# Design review: an antibody Fv against a Fusarium NmrA-like domain-containing protein

Target, an NmrA-like domain-containing protein from Fusarium: MKLVIGGSTGYLGAEVVRQALSHPLITSVVALARRETHIPKGIDTQIAQSKFKSLTCSGFKDYPQDVRSEISDADACIWLIAITPARSST

Starting Fv, with heavy (HC) and light (LC) chains each numbered sequentially: VH: EVQLVESGGGLVQPGGSLRLSCATSGFTFSNYFMSWVRQPPGKALEWLGFILNSENSDTTEYSASVKGRFSISRDNSQSILYLQMNTLRAEDSATYYCARIKDSLFVKEYWGQGTSVTVSS VL: DIVMTQSPSSLAVSAGEKVTMSCKSSQSLFHLAFLRNILAWYQQKPGQSPKLLIYWASKRASGVPDRFTGSGSGTDFTLTINGVQAEDLAVYYCKQAYGGYTFGGGTKLELK

In silico complex, binder last:
Amino acid sequence: MKLVIGGSTGYLGAEVVRQALSHPLITSVVALARRETHIPKGIDTQIAQSKFKSLTCSGFKDYPQDVRSEISDADACIWLIAITPARSST
Amino acid sequence: EVQLVESGGGLVQPGGSLRLSCATSGFTFSNYFMSWVRQPPGKALEWLGFILNSENSDTTEYSASVKGRFSISRDNSQSILYLQMNTLRAEDSATYYCARIKDSLFVKEYWGQGTSVTVSS
Amino acid sequence: DIVMTQSPSSLAVSAGEKVTMSCKSSQSLFHLAFLRNILAWYQQKPGQSPKLLIYWASKRASGVPDRFTGSGSGTDFTLTINGVQAEDLAVYYCKQAYGGYTFGGGTKLELK
């Protein structure tokens, strides 16, 4: 399963990203935030290199093409800002 | 119609080996994660491991109880899932099921009918 | 490892009665990425393979009658059958997929 996590640098972002990277059925995690999302504590370096990508975006309204491509290719998108998720898993 | 059909079960001596097959149809096999689960007679279900899809290089993971003795593989061209069982013990006697994973829900959505393995002791 | 404990191990009821059974986990099954409890219920009728009933603690799988209700969160989960029917004779298993993959010991439902 490919997962996009928006707002990944917020208060809960590190723990959400850590839990996602720790699950073997979650094979790709794209963290989307205004600044780079660092690999959380407790994640194996090999797991992070194979599963994790950090993308930056200035806002949550208009996305660059690379960000839109990652969202369209994702199985689920989770938004961690104080707004309901834009898309749930199916 | 999704179909999963296990075969290759039987009677085997302790320390022996056996290869189970799961023939699949009704879906694009190479796109799906697959799993093996067993059930000793009159006992609970026990997860054995899973194998990812071809996009994820058929990567495998195993339960601690079988790691190092059992191996999961797949033939994506023939749509067949395999379980290679080595160094068999009496406690490996069970019905063995293959299952298709729905990874977005973390569940085994479709199950085969099972094949019986008896390790004589 | 996450330990899954089901109770009771068996129970017998008359058709039309309401049944509840418990599943408890040794740690919370709530996954922050999905805002869901990663718990499923499976039904296994005599001589048959398991069938998915409930996922995400409370969502019915396709074709599952609405008399089956999953509830609970965190570490405490319940399966309820509201108006038990003869075809509900089975063993019911809970399973976590939060960390590792663990089935409970099962609850056997018998009809009087």

Every structure and every effect on binding described here was computed, not measured.

## The heavy-chain loops beside target Leu25 and Thr27

The first design combined HC Phe33Tyr, Phe50Leu and Asn56Leu. In the starting template, HC Phe33 lay against target Leu25 and Thr27, HC Phe50 against target Pro24 and Leu25, and HC Asn56 against target Thr27. Should all three mutations be made, the prediction ran, recognition of the target would deteriorate sharply. No reliable pose emerged. Disturbed packing around this target loop was a plausible cause, but no single mutation could be blamed.

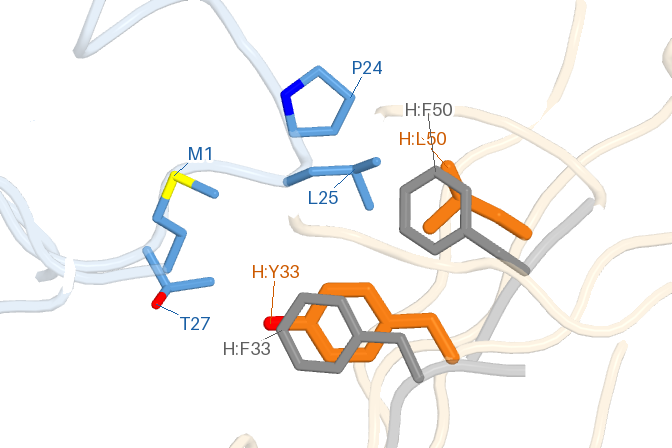
HC Phe33Tyr and Phe50Leu, with old side chains in gray, new ones in orange, and target Met1, Pro24, Leu25 and Thr27 in blue. In every panel, a dashed line is a polar contact in that particular model; the text counts only contacts that most of the models share.

HC Glu55Lys reversed the charge of a CDR-H2 residue that had no consistent contact with the target. Where this mutation was made, predicted affinity climbed. The lysine formed a salt bridge with target Asp73, so the gain probably came from offering that acid a positive partner in place of another acid. This design became the template.

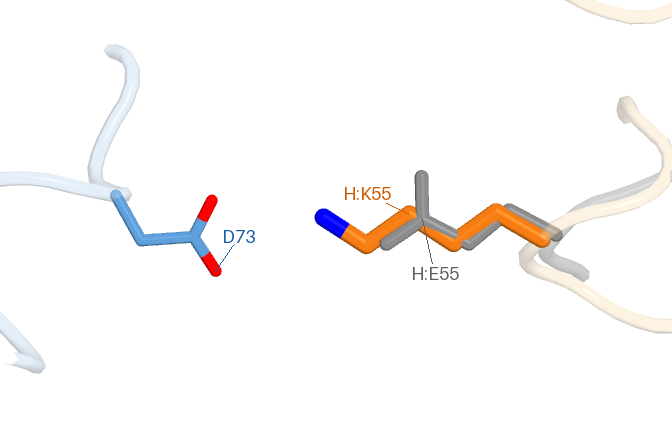
HC Glu55Lys with target Asp73.

## Both chains around target Gln19 to Thr27

The next design carried HC Phe33Leu, HC Leu52Asp and LC Tyr98His. HC Phe33 rested on target Leu25 and Thr27, while HC Leu52 only brushed those residues and Pro24. LC Tyr98, originally hydrogen-bonded to target Gln19, merely grazed Gln19 and His23 in this template. Modelled engagement of the target waned steeply, and the variant could not be placed with confidence. A carboxylate beside nonpolar target Pro24 and Leu25 may have been costly, though it was not tested alone.

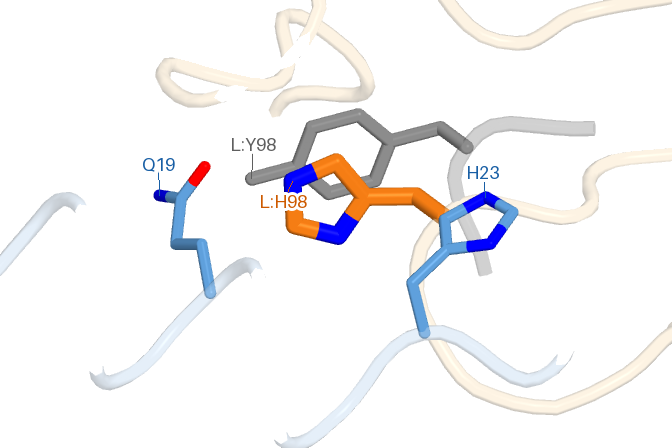
LC Tyr98His with target Gln19 and His23.

HC Phe106Arg came with LC Leu32Phe and Tyr98Ser. HC Phe106 sat among target Met1, His23, Leu25 and Ile26. LC Leu32 touched target Glu15 and Gln19 and hydrogen-bonded to the latter through its backbone, while LC Tyr98 made only its glancing contacts. With these mutations, recognition was predicted to deteriorate severely. There was no dependable pose, but putting a charge into the largely hydrophobic site of HC Phe106 was one possible cause.

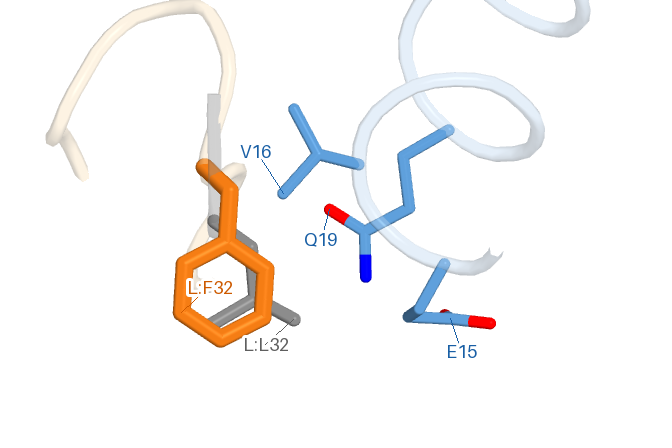
LC Leu32Phe with target Glu15, Val16 and Gln19.

Another design joined HC Phe33Ile to LC Ala33Glu and Leu35Thr. It replaced the ring lying on target Leu25 and Thr27, an alanine just within reach of target Leu3, Val16, Gln19, Ala20 and Ile78, and a leucine resting on target Ile83. Computed affinity fell a long way, and no trustworthy pose was found. Glutamate seemed ill suited to such nonpolar surroundings, although either of the other mutations could also have cost packing.

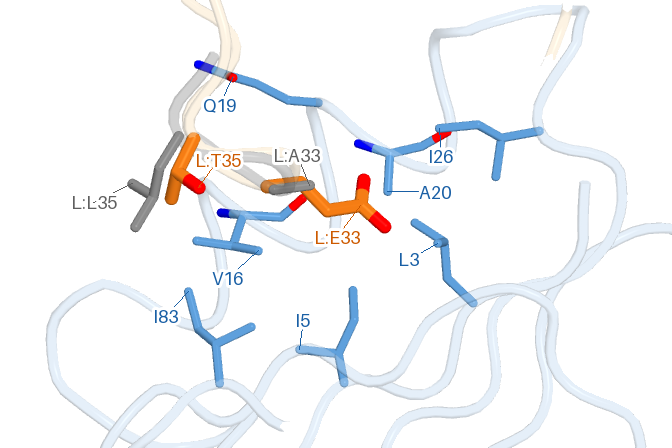
LC Ala33Glu and Leu35Thr, laid onto the template's pose, with target residues including Leu3, Val16, Ala20 and Ile83.

## The light chain along the target's helix and strands

LC Leu32Val shortened the side chain lying on target Glu15 and Gln19. Predicted engagement by this variant waned. Valine kept both contacts and the backbone hydrogen bond to target Gln19, and even added target Val16, so the contacts did not explain the loss.

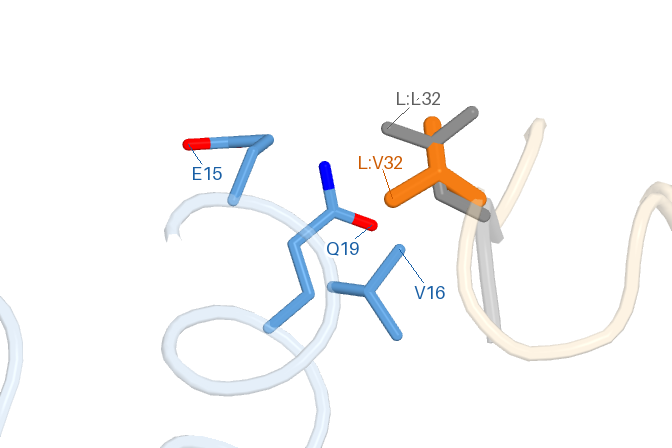
LC Leu32Val with target Glu15, Val16 and Gln19.

LC Leu32Pro replaced the same leucine beside target Glu15 and Gln19. Should proline be placed there, recognition was expected to deteriorate. It touched only target Gln19 and no longer made the backbone hydrogen bond. Also gone were the bond from LC His31 to the backbone of target Gln19 and the HC Lys55 salt bridge. Proline lacks an amide hydrogen and restricts the backbone, which probably spoiled the loop's fit to the helix at this position.

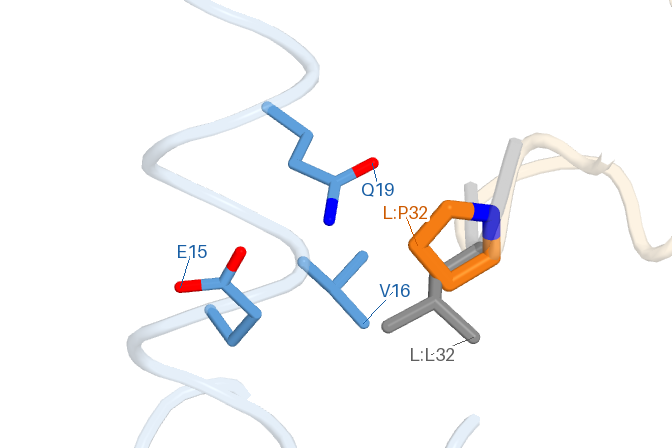
LC Leu32Pro with target Glu15, Val16 and Gln19.

LC Ala97Gln enlarged a CDR-L3 residue whose backbone hydrogen-bonded to target His23. Where it was made, modelled affinity dropped. That bond survived, but the glutamine added no contact. Meanwhile HC Lys55 lost its salt bridge, and HC Asp103 lost its packing on target Met1 and its hydrogen bond to that residue's backbone. The extra bulk may have shifted how the whole Fv sat.

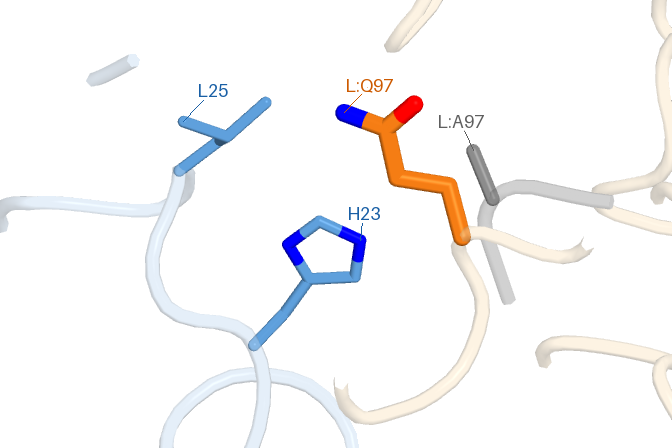
LC Ala97Gln with target His23 and Leu25.

LC Phe34Tyr added a hydroxyl to a ring nestled against target Met1, Leu3 and Ile26. Engagement of the target was predicted to wane. Of those partners, tyrosine kept only Met1. LC Ala33 settled onto target Ala20, but the HC Lys55 salt bridge disappeared. This hydrophobic patch probably accommodated the polar tip poorly.

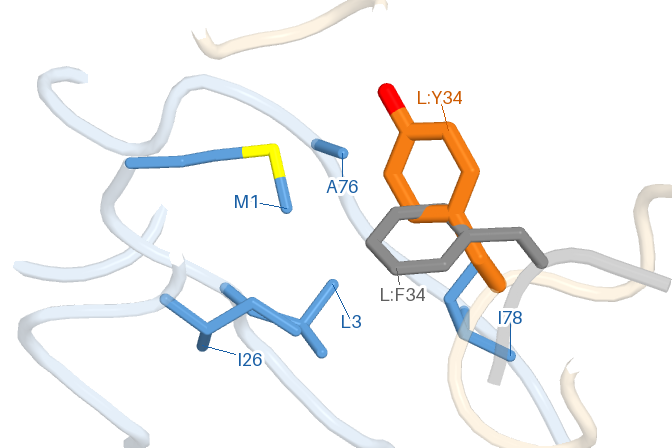
LC Phe34Tyr with target Met1, Leu3, Ile26, Ala76 and Ile78.

## Glancing contacts near target Leu25, Gln19 and Met1

HC Leu52Tyr, made on the template that still carried only HC Glu55Lys, put a ring where leucine skimmed target Pro24, Leu25 and Thr27. Predicted recognition deteriorated greatly. Without a credible pose the reason stayed uncertain, but tyrosine may have been too bulky for the space beside that loop.

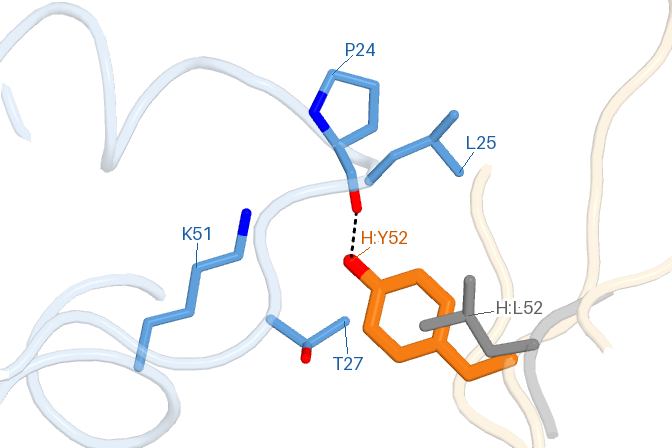
HC Leu52Tyr with target Pro24, Leu25, Thr27 and Lys51.

HC Asn56Tyr, HC Ile101Leu and LC Tyr98Leu were tried together. HC Asn56 leaned on target Thr27, HC Ile101 scarcely reached target Leu25, and LC Tyr98 grazed target Gln19 and His23. Where all three were made, computed affinity plunged, leaving no pose firm enough to interpret. Like the earlier designs that replaced LC Tyr98, this one changed other residues too, so the tyrosine's importance remained only a suspicion.

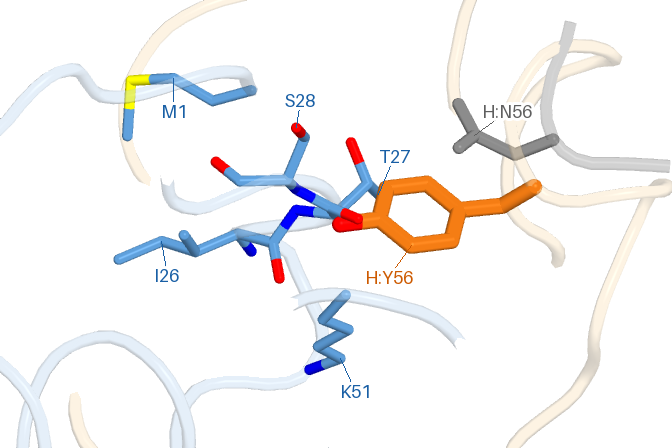
HC Asn56Tyr, laid onto the template's pose, with target Met1, Ile26, Thr27, Ser28 and Lys51.

LC Phe30Val removed a ring that hardly met target Gln19. Modelled engagement by the variant waned. Valine made the same marginal contact, yet the HC Lys55 salt bridge and both interactions of HC Asp103 with target Met1 were lost. The effect looked indirect, perhaps because phenylalanine helped to shape CDR-L1.

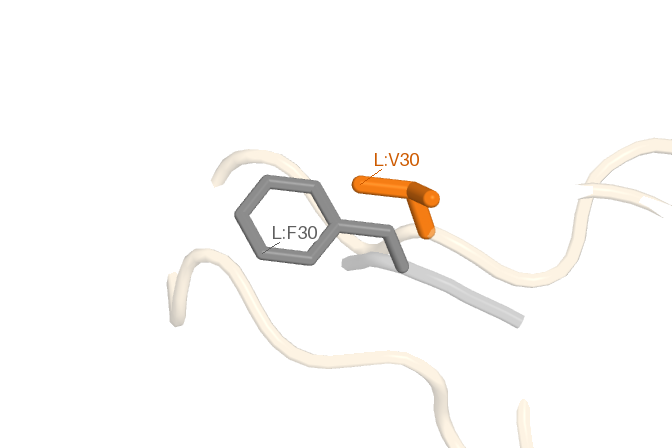
LC Phe30Val, with no target residue near enough to be drawn.

HC Ser104Leu replaced a small polar CDR-H3 residue at the fringe of target Met1. Should this mutation be made, recognition was forecast to deteriorate. Leucine reached target Leu25, and HC Asp103 no longer sat near the like charge of target Asp75. However, target Met1 lost both its backbone hydrogen bond with HC Asp103 and its packing with HC Phe106, which apparently outweighed those gains.

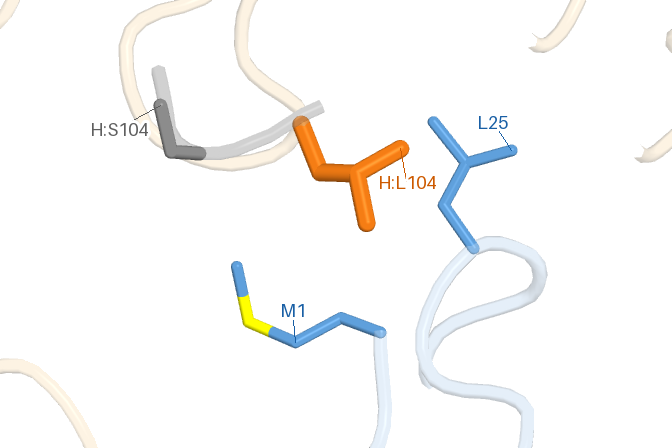
HC Ser104Leu with target Met1 and Leu25, the template laid onto the new pose.

## CDR-L1 at target Gln19, with the heavy-chain loops

HC Asp103Val was combined with LC Phe30Gln and His31Tyr. HC Asp103 touched target Met1 and bonded to its backbone, close to target Asp75. LC His31 touched target Gln19 and bonded to its backbone, while LC Phe30 only brushed that residue. Predicted affinity fell sharply, and the pose was left unresolved. LC Phe30 had already proved sensitive to valine, but the three effects here could not be separated.

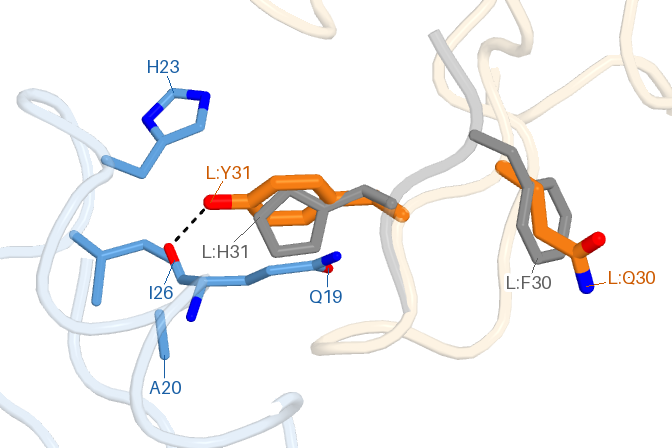
LC His31Tyr and Phe30Gln with target Gln19, Ala20, His23 and Ile26.

HC Phe33Tyr was combined with LC His31Phe and Ala33Pro. HC Phe33 lay on target Leu25 and Thr27, LC His31 held target Gln19, and LC Ala33 sat loosely by target Leu3, Val16, Gln19, Ala20 and Ile78. Predicted engagement intensified greatly, and this design became the template.

HC Tyr33 stayed on target Leu25 and hydrogen-bonded to the backbones of target Met1 and Leu25. LC Phe31 gave up the histidine's hydrogen bond but spread across target Gln19, His23 and Ile26, and LC Pro33 fitted against target Val16, Gln19 and Ala20. Elsewhere, HC Lys55 added a bond to the backbone of target Asp73, LC Phe34 traded target Ile26 for Ile78, and HC Asp103 lost its bond to target Met1. Fuller nonpolar packing and the new hydrogen bonds probably drove the gain, though no mutation could be credited alone. HC Phe33Tyr had also appeared in the poorly ranked first design, so its companions evidently mattered.

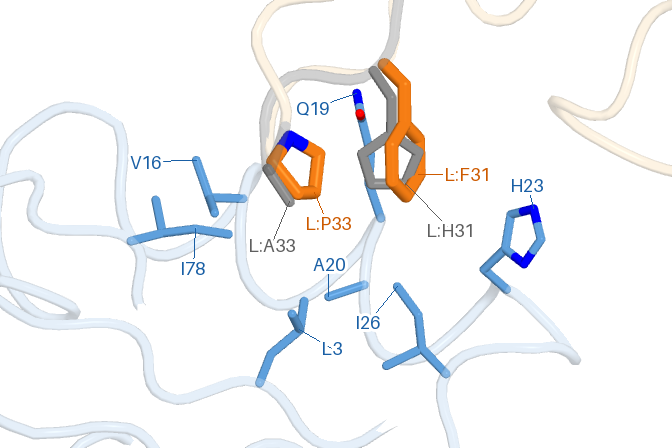
LC Ala33Pro and His31Phe with target residues including Val16, Gln19, Ala20, His23 and Ile26.

## The whole interface

The best design carried HC Phe33Tyr and Glu55Lys with LC His31Phe and Ala33Pro. It was predicted to bind far better than the starting Fv, and its interface was modelled with confidence.

Its sequence: VH: EVQLVESGGGLVQPGGSLRLSCATSGFTFSNYYMSWVRQPPGKALEWLGFILNSKNSDTTEYSASVKGRFSISRDNSQSILYLQMNTLRAEDSATYYCARIKDSLFVKEYWGQGTSVTVSS VL: DIVMTQSPSSLAVSAGEKVTMSCKSSQSLFFLPFLRNILAWYQQKPGQSPKLLIYWASKRASGVPDRFTGSGSGTDFTLTINGVQAEDLAVYYCKQAYGGYTFGGGTKLELK

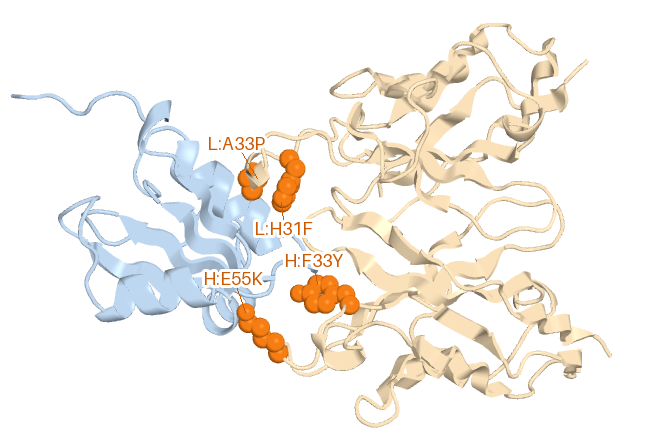
The whole final complex, with the target in pale blue, the binder in pale orange, and side chains that differ from the start as orange spheres.

The predictions favored aromatic cover over the target loop from His23 to Ile26, supplied by HC Tyr33, Phe50 and Phe106 and by LC Phe31 and Tyr101. They also favored a nonpolar CDR-L1, with LC Leu32 and Pro33 on the target helix from Glu15 to Ala20, and LC Phe34 on target Met1, Leu3 and Ile78. Among polar contacts, a positive charge at HC 55 facing target Asp73 was the only gain isolated by a single mutation. The best design also used the HC Tyr33 hydroxyl to reach the target backbone, HC Asn56 to bond with target Thr27, and the backbones of LC Leu32 and Ala97 to hold target Gln19 and His23.

The predictions disfavored valine or proline at LC 32, a hydroxyl at LC 34, valine at LC 30, and the larger side chains tried at HC 52, HC 104 and LC 97, so lightly contacting positions were not free to vary. Charges beside the target's hydrophobic patches also looked best avoided, although that evidence came only from combined mutations.